Client: The target is a 4-oxalocrotonate tautomerase family protein from the Rhizobium/Agrobacterium group, with this sequence: MPHVILKMAAGKSKAEKQMLAQALADAVTSTLNCDEKLVSVAIEDIEVSDWKDKVFIPDILDKPELIWKQPGYDPLS

The starting minibinder is: NSEEKLEEIREILEEIAKEAENGNLEEVLEEIKEVIKEAAKSLSEEEKVQLLAIAVEVIAKLFGDPKYIHITINLN

Computed backbone of the complex, before any changes:
């Protein structure tokens, strides 16, 4: 069952995030031709000051075997 | 070939996404969905996953700073 997790900088309205979640779900169903009822999308707001600790370290640095493209920036500097 | 096909689709999606600067975000998202659906018909299963990654990136950038967007897709 497809599950999309989006972490993004905080500041978007609930309506904007609902539109984004639906668009991501539609991308999954449109590309994979799967049942929309099987698709879930989670959106997590991250304060920019927390990005290093909540996203970069746990999801990018600590999972090097999952990285298909390195980020073009160094959030540790 | 497969790489050229996906790159052409990316260029189409990115061109559509630029129209969101005109304030027509819902129309842009609907057009992106239709292009994805049509393009997927001619793709292998591996190419469909690559198209999904492209589409998700293009869509998410419409809503925020790409520096602060991180997406994980679990297909299991």
């Amino acid at each position: 069952m497809p599950h999309v997790i989006l972490k993004m900088a905080a500041g978007k309205s609930k309506a904007e995030k609902q539109m984004l979640a639906q668009a991501l779900a539609d991308a999954v169903t449109s590309t994979l031709n799967c049942d929309e009822k099987l698709v879930s999308v989670a959106i997590e707001d991250i304060e920019v000051s927390d990005w290093k600790d909540k996203v970069f370290i746990p999801d990018i640095l600590d999972k090097p075997e999952l990285i298909w493209k390195q980020p073009g920036y160094d959030p540790l500097s | 070939n497969s790489e050229e096909k996906l790159e052409e689709i990316r260029e189409i999606l990115e061109e559509i996404a630029k129209e969101a600067e005109n304030g027509n975000l819902e129309e842009v998202l609907e057009e992106i969905k239709e292009v994805i659906k049509e393009a997927a018909k001619s793709l292998s299963e591996e190419e469909k996953v690559q198209l999904l990654a492209i589409a998700v990136e293009v869509i998410a950038k419409l809503f925020g700073d790409p520096k602060y967007i991180h997406i994980t897709i679990n297909l299991n």

Consultant: Every structure and outcome here is a computed prediction, with no lab measurement behind it.

Client: The first trial is Glu7→Arg + Asn74→His on the binder. Glu7, in helix 1, has no steady target contact; Asn74, in the strand, makes a backbone hydrogen bond with target His3. Any binding penalty?

Consultant: None predicted, and no bonus either, so the starting design remains the parent. His74 keeps the bond, which needs no particular side chain, and touches target His3 and Ile5. Arg7 makes no contact.

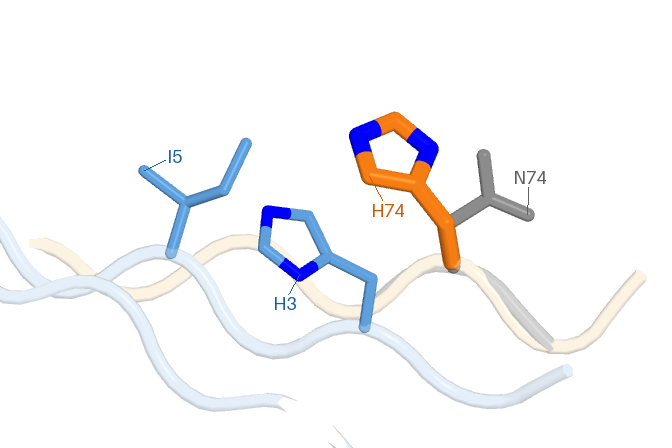
Asn74→His near target His3 and Ile5, with the old side chain gray, the new one orange and target residues blue. Only one of the repeated predictions is pictured each time, with dashes for its possible hydrogen bonds; a bond that most other predictions lack is treated as absent in the text.

Client: In helix 3, Leu52 rests against target Ala27, Val28, Thr31 and Leu32. Phe63 covers target Glu16, Met19 and Leu20, and its backbone hydrogen-bonds to target Lys12. How would binding shift with Leu52→His + Phe63→Ala?

Consultant: It would likely weaken greatly, and no reliable pose emerges. A polar ring at one hydrophobic site and lost bulk at the other could each be responsible.

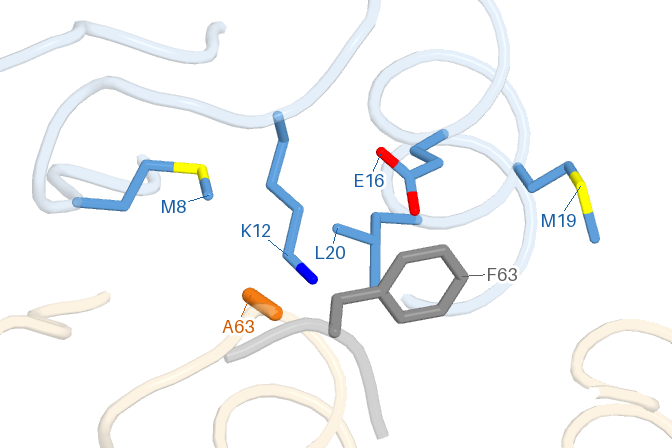
Phe63→Ala with target Met8, Lys12, Glu16, Met19 and Leu20.

Client: Neither Glu7 nor Glu8 steadily touches the target. Where does Glu7→Arg + Glu8→Ala land relative to the parent?

Consultant: On par, as modelled. Neither new residue makes contact, so charge here seems to matter little.

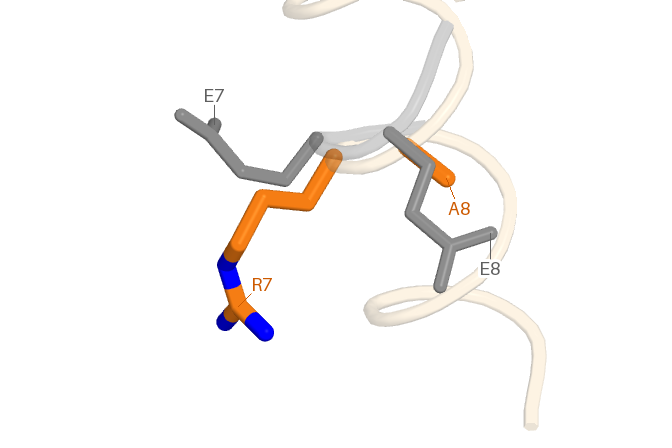
Glu7→Arg + Glu8→Ala, with no target residue close enough to draw.

Client: What happens with Asn1→Ser + Asn74→His? Asn1 is free of the target, while Asn74 pairs with target His3.

Consultant: Predicted binding is roughly unchanged. Ser1 stays free, and His74 keeps the pairing and meets target Ile5, to no evident benefit.

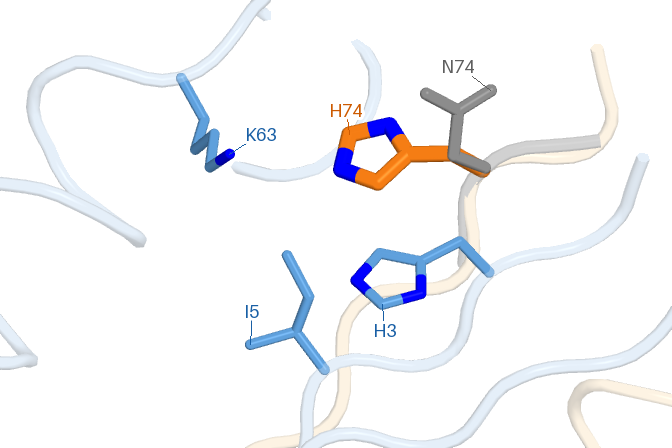
Asn74→His with target His3, Ile5 and Lys63.

Client: Ile36, in helix 2, touches target Ser30 and Thr31; Leu62, in helix 3, has no steady partner. Does Ile36→Thr + Leu62→Ile tend to improve or spoil binding?

Consultant: It improves predicted binding and becomes the parent. Thr36 retains only target Ser30, which binder Lys37 now also reaches, and Ile62 makes no contact. A small polar residue may suit this hydroxyl-bearing patch, but neither substitution is tested alone.

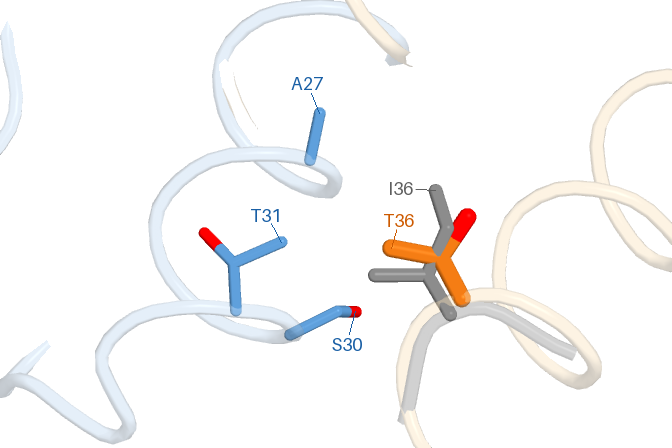
Ile36→Thr with target Ala27, Ser30 and Thr31.

Client: Ala60, in helix 3, grazes target Leu6 and Leu20; the loop's Lys67 grazes target Trp51 and Tyr73. Does Ala60→Leu + Lys67→Met raise, lower or preserve binding?

Consultant: It lowers predicted binding. Leu60 presses against target Leu6, Met67 has no steady contact, and binder Ile71 gains target Val4 and Leu24. However, binder Leu52 loses target Leu32, and binder Ile59 loses target Leu24. The extra bulk may be displacing helix 3.

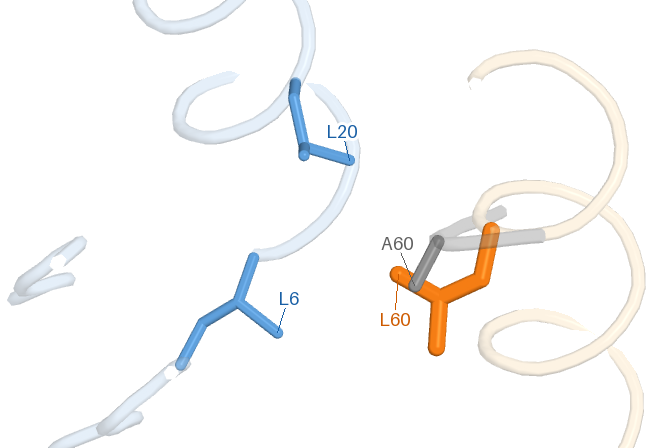
Ala60→Leu with target Leu6 and Leu20.

Client: Lys33, in helix 2, forms a salt bridge with target Asp26. The loop's Tyr68 touches target Ala9, Val48 and Trp51, bonding to that alanine backbone to backbone. Any penalty from Lys33→Glu + Tyr68→Ser?

Consultant: Yes, a predicted penalty. Glu33 puts like charges together, and Ser68 keeps only the backbone bond. Either could hurt, despite a new salt bridge from binder Glu57 to target Lys69.

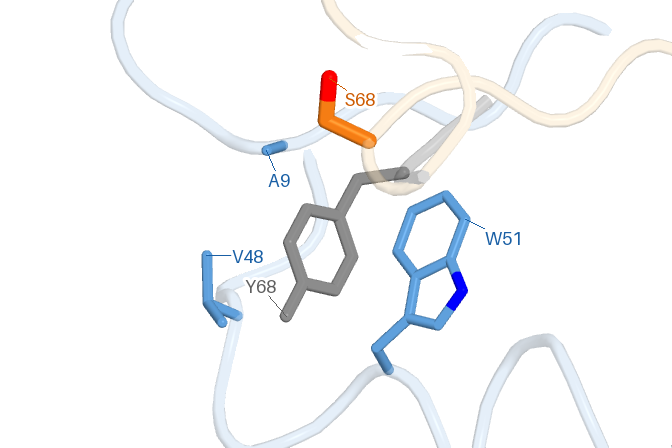
Tyr68→Ser with target Ala9, Val48 and Trp51.

Client: Val56, in helix 3, meets target Leu24, and Lys67 skims target Trp51 and Tyr73. How would binding shift with Val56→Ile + Lys67→Glu?

Consultant: It would likely weaken. Ile56 adds target Val4 and Glu67 still skims the same rings, but binder Glu26, Thr36 and Ile73 lose contacts. Isoleucine's shape or the reversed charge could be the cause.

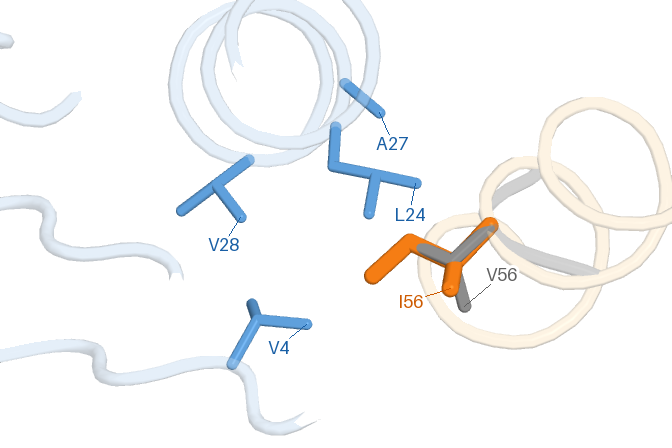
Val56→Ile with target Val4, Leu24, Ala27 and Val28.

Client: Glu26, in helix 2, touches target Met19; the strand's Ile69 brushes target Leu6, Lys7 and Trp51. Where does Glu26→Pro + Ile69→Met land?

Consultant: Level with the parent in the predictions. Pro26 loosens against target Met19, while Met69 settles against target Leu6 and Met8. The effects may be small or may cancel.

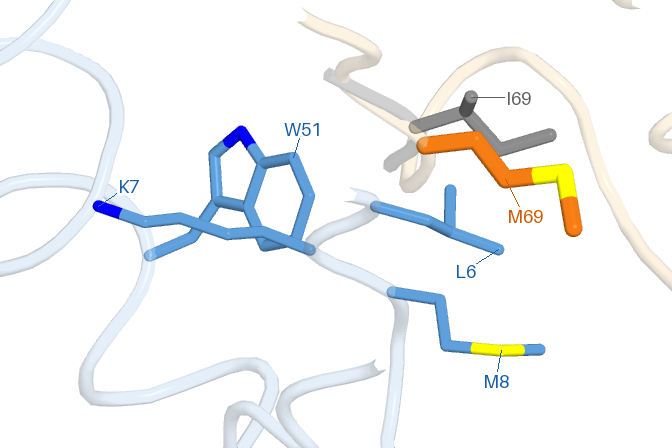
Ile69→Met with target Leu6, Lys7, Met8 and Trp51.

Client: What happens with Val56→Leu + Ile73→Leu? Val56 touches target Leu24, and the strand's Ile73 touches target Val4.

Consultant: Predicted binding improves, making this the new parent. Leu56 spans target Val4 and Leu24, while Leu73 only brushes target His3 and Val4. Binder Ala60 gains target Leu6, though binder Thr36 and Leu75 lose contacts. Leucine may fill the space between the target's helix and strand better. Ile56 reached the same residues, though, so contacts alone don't explain it, and Leu73 may contribute.

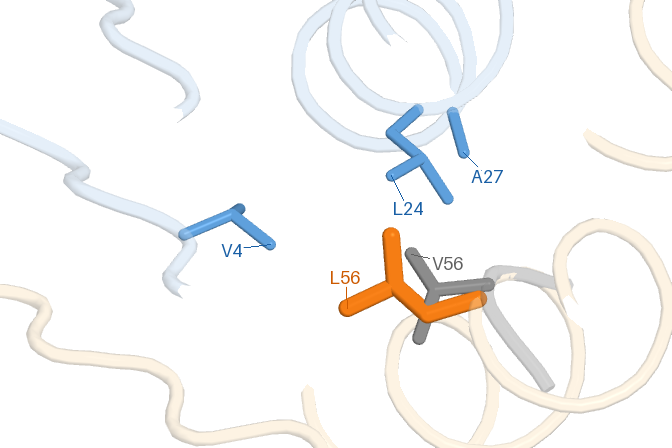
Val56→Leu with target Val4, Leu24 and Ala27.

Client: Lys37, in helix 2, touches target Ser30, and Asn74 pairs with target His3. Does Lys37→Arg + Asn74→His improve or spoil binding?

Consultant: It seems to do neither in the predictions. Arg37, similarly long and positive, keeps the contact. His74 keeps the pairing and leans on target His3.

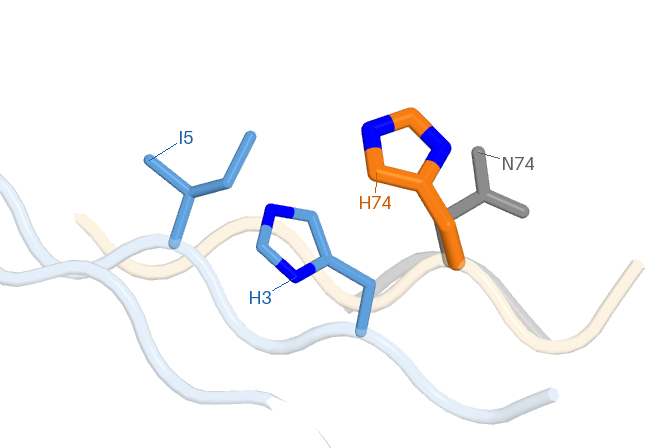
Asn74→His with target His3 and Ile5.

Client: On this parent, Glu7 still has no partner and Asn74 still bonds to target His3. Does Glu7→Arg + Asn74→His raise, lower or preserve binding?

Consultant: It preserves predicted binding. Arg7 stays clear, and His74 touches target His3 and Leu66. Its side-chain partners vary between trials while the backbone bond persists, suggesting that the bond matters more.

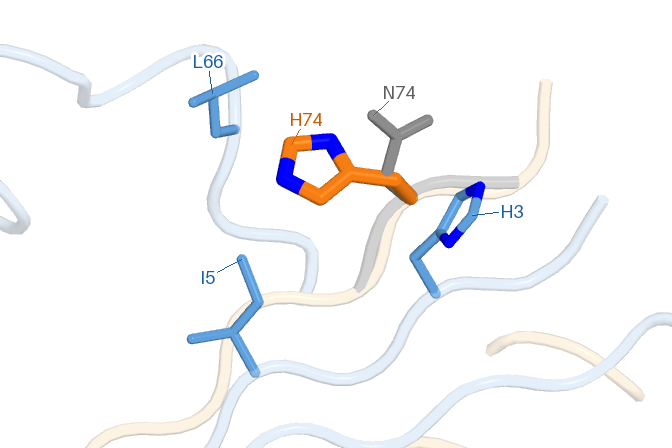
Asn74→His with target His3, Ile5 and Leu66.

Client: Leu52 sits among target Ala27, Val28, Thr31 and Leu32; Ile59, further along helix 3, meets target Ala23 and Leu24. Any penalty from Leu52→Gln + Ile59→Val?

Consultant: Yes, a large predicted one. Gln52 hydrogen-bonds to target Thr31 but gives up target Ala27 and Val28, while Val59 keeps its partners. Binder Ala40, Leu56 and Ala60 also lose contacts. As with His52, a polar group probably suits this hydrophobic patch poorly, although the smaller valine may share the blame.

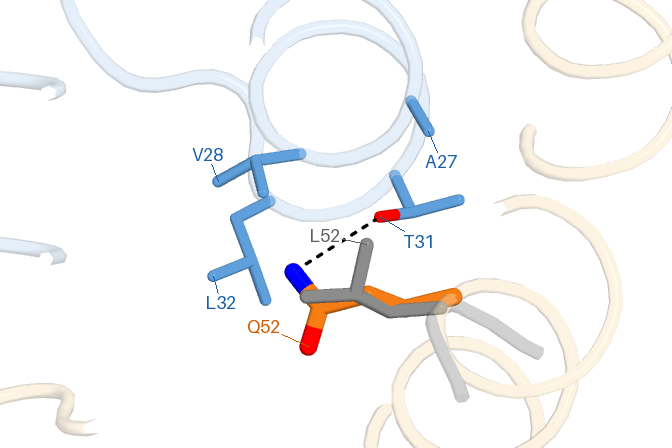
Leu52→Gln with target Ala27, Val28, Thr31 and Leu32.

Client: Leu51, in helix 3, touches target Thr31. Phe63 covers target Met19 and Leu20 and bonds to target Lys12. How would binding shift with Leu51→Phe + Phe63→Tyr?

Consultant: It would likely weaken. Phe51 only grazes target Thr31, whereas Tyr63 keeps its partners and adds target Glu16. The first ring may fit badly, or the new hydroxyl may be costly to bury.

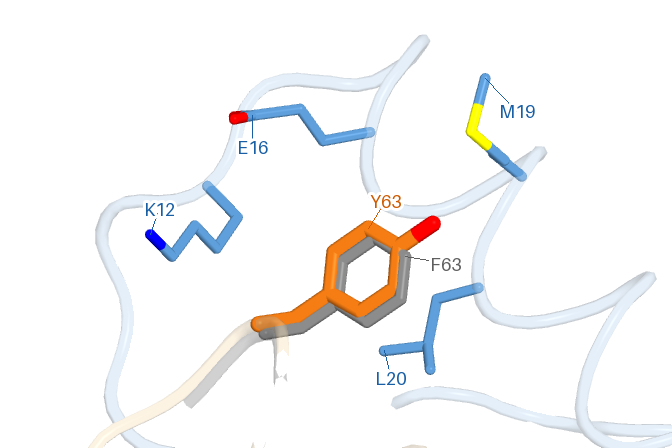
Phe63→Tyr with target Lys12, Glu16, Met19 and Leu20.

Client: Leu56 spans target Val4 and Leu24, and the terminal Asn76 makes a backbone hydrogen bond with target Met1. Where does Leu56→Ile + Asn76→Gly land?

Consultant: Far below the parent, as modelled. Ile56 keeps both partners, but Gly76 loses the bond. Flexible glycine may fray the end of the strand pairing. Both variants carrying Ile56 fare worse, so its branching near the backbone is also suspect.

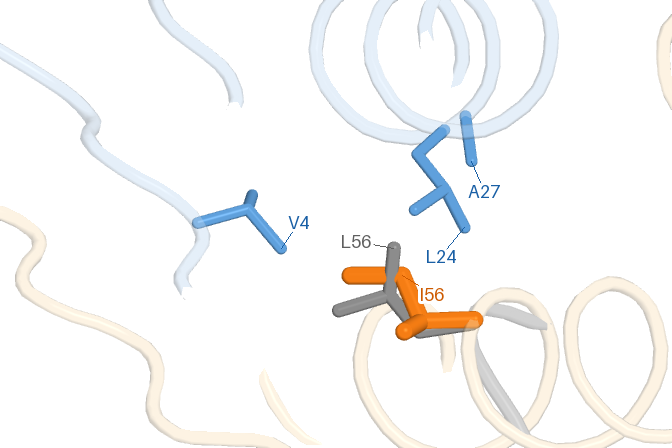
Leu56→Ile with target Val4, Leu24 and Ala27.

Client: Lys48, in helix 3, brushes target Thr31 and Leu32; Leu73 brushes target His3 and Val4. What happens with Lys48→Glu + Leu73→Phe?

Consultant: Nothing much is predicted to change. Glu48 remains peripheral, and Phe73 lies against target Val4. Binder Thr36 and Leu75 gain contacts, while binder Leu52 loses one. Position 73 seems to accept several hydrophobic shapes.

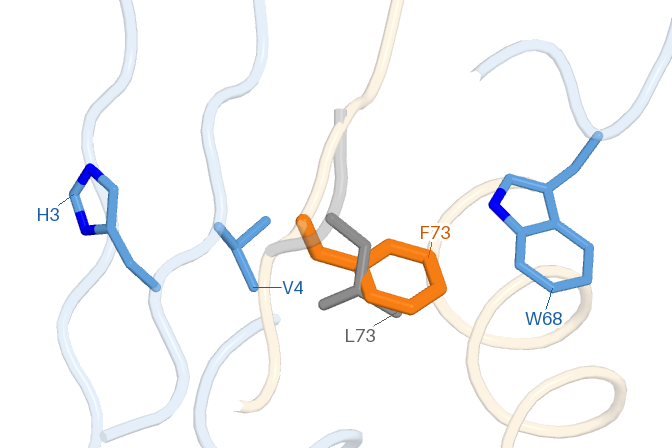
Leu73→Phe with target His3, Val4 and Trp68.

Client: Phe63 engages target Lys12, Met19 and Leu20, and Tyr68 engages target Ala9, Val48 and Trp51. Does Phe63→Leu + Tyr68→Lys improve or spoil binding?

Consultant: It spoils predicted binding badly. Leu63 retains only target Leu20, losing the backbone bond. Lys68 keeps its own backbone bond but loses target Val48. A charged chain is plausibly a poor replacement for a ring beside target Trp51, though both sites are disturbed.

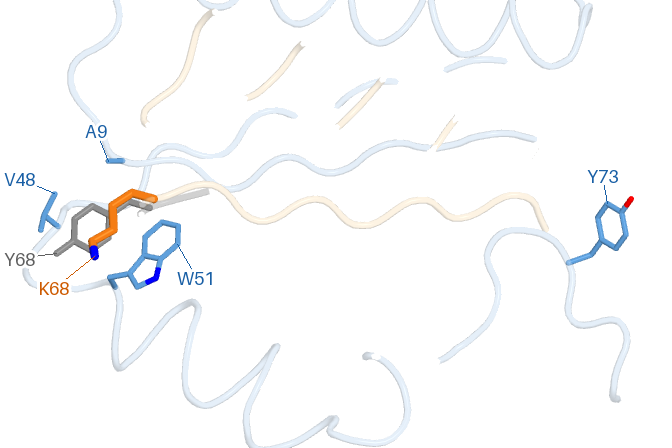
Tyr68→Lys with target Ala9, Val48, Trp51 and Tyr73.

Client: Leu56 touches target Val4 and Leu24, while Ile69 skims target Leu6, Lys7 and Trp51. Does Leu56→Asn + Ile69→Tyr raise, lower or preserve binding?

Consultant: It lowers predicted binding sharply, leaving no trustworthy pose to read contacts from. Asparagine would put an amide among hydrocarbon side chains, and tyrosine might crowd the strand.

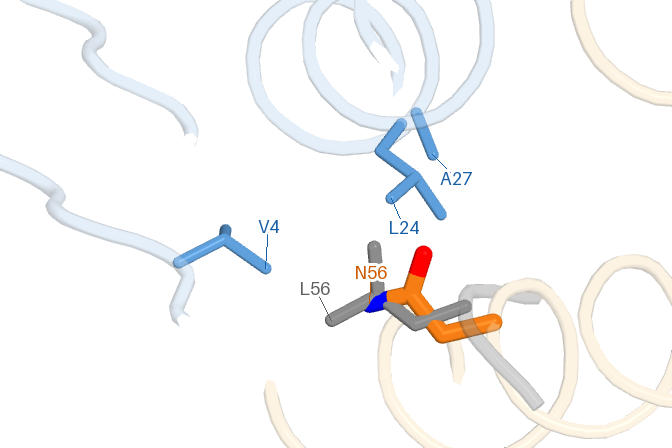
Leu56→Asn, laid onto the parent's pose, with target Val4, Leu24 and Ala27.

Client: Phe63 covers target Met19 and Leu20 and bonds to target Lys12; Lys67 now rests on target Tyr73. Any penalty from Phe63→Ile + Lys67→Arg?

Consultant: None predicted, and no bonus either. Ile63 keeps the backbone bond and target Leu20 but loses target Met19, and Arg67 has no steady contact. Position 63 therefore seems not to require a ring, which casts more suspicion on Lys68 in the previous trial.

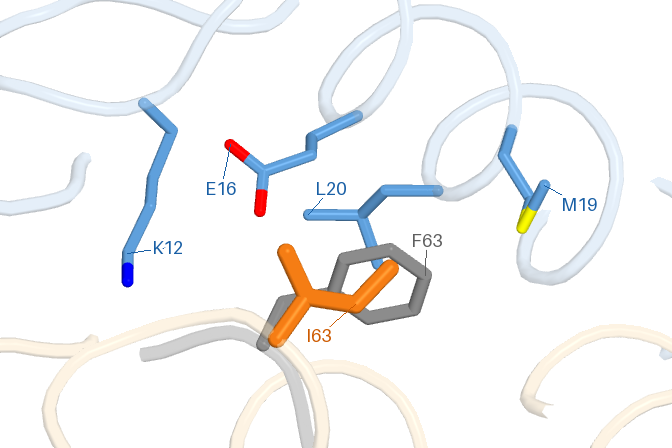
Phe63→Ile with target Lys12, Glu16, Met19 and Leu20.

Client: Which design comes out best overall?

Consultant: The one carrying Ile36→Thr + Leu62→Ile + Val56→Leu + Ile73→Leu. It is predicted to bind better than the start, with a confidently modelled interface. Its sequence: NSEEKLEEIREILEEIAKEAENGNLEEVLEEIKEVTKEAAKSLSEEEKVQLLAIALEVIAKIFGDPKYIHITLNLN

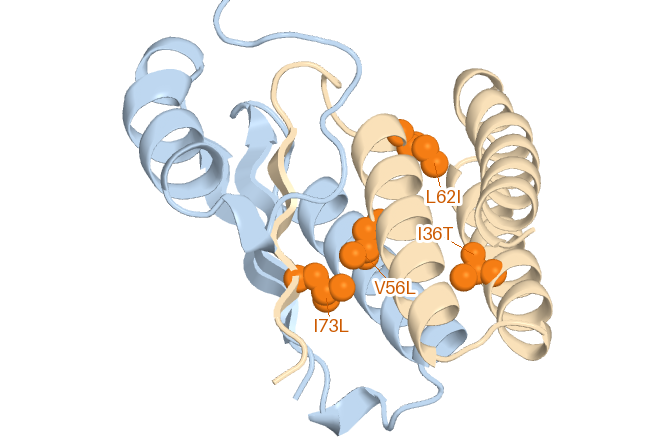
The final complex, with the target pale blue, the binder pale orange and side chains that differ from the start as orange spheres.

Client: So what does this target want from a binder?

Consultant: The predictions favor backbone pairing alongside a hydrophobic helix face. Binder residues 68, 70, 72, 74 and 76 bond to target Ala9, Lys7, Ile5, His3 and Met1, respectively. Helix 3 supplies leucines at 52 and 56, isoleucine at 59, a small alanine at 60, and phenylalanine or isoleucine at 63. Together these cover target Val4, Leu6 and the helix from Met19 to Leu32.

They also favor keeping Tyr68 against target Val48 and Trp51, and Lys33 opposite target Asp26. Binder His70 touches target Trp51, Val55, Asp59 and Ile60, but no trial varies it. Binder positions 1, 7, 8 and 74 look tolerant, and 73 takes several hydrophobic residues.

Since the substitutions come in pairs, individual blame is inferred. On the binder, the predictions argue against polar residues at 52 or 56, isoleucine at 56, extra bulk at 60, negative charge at 33, losing the ring at 68 and glycine at 76.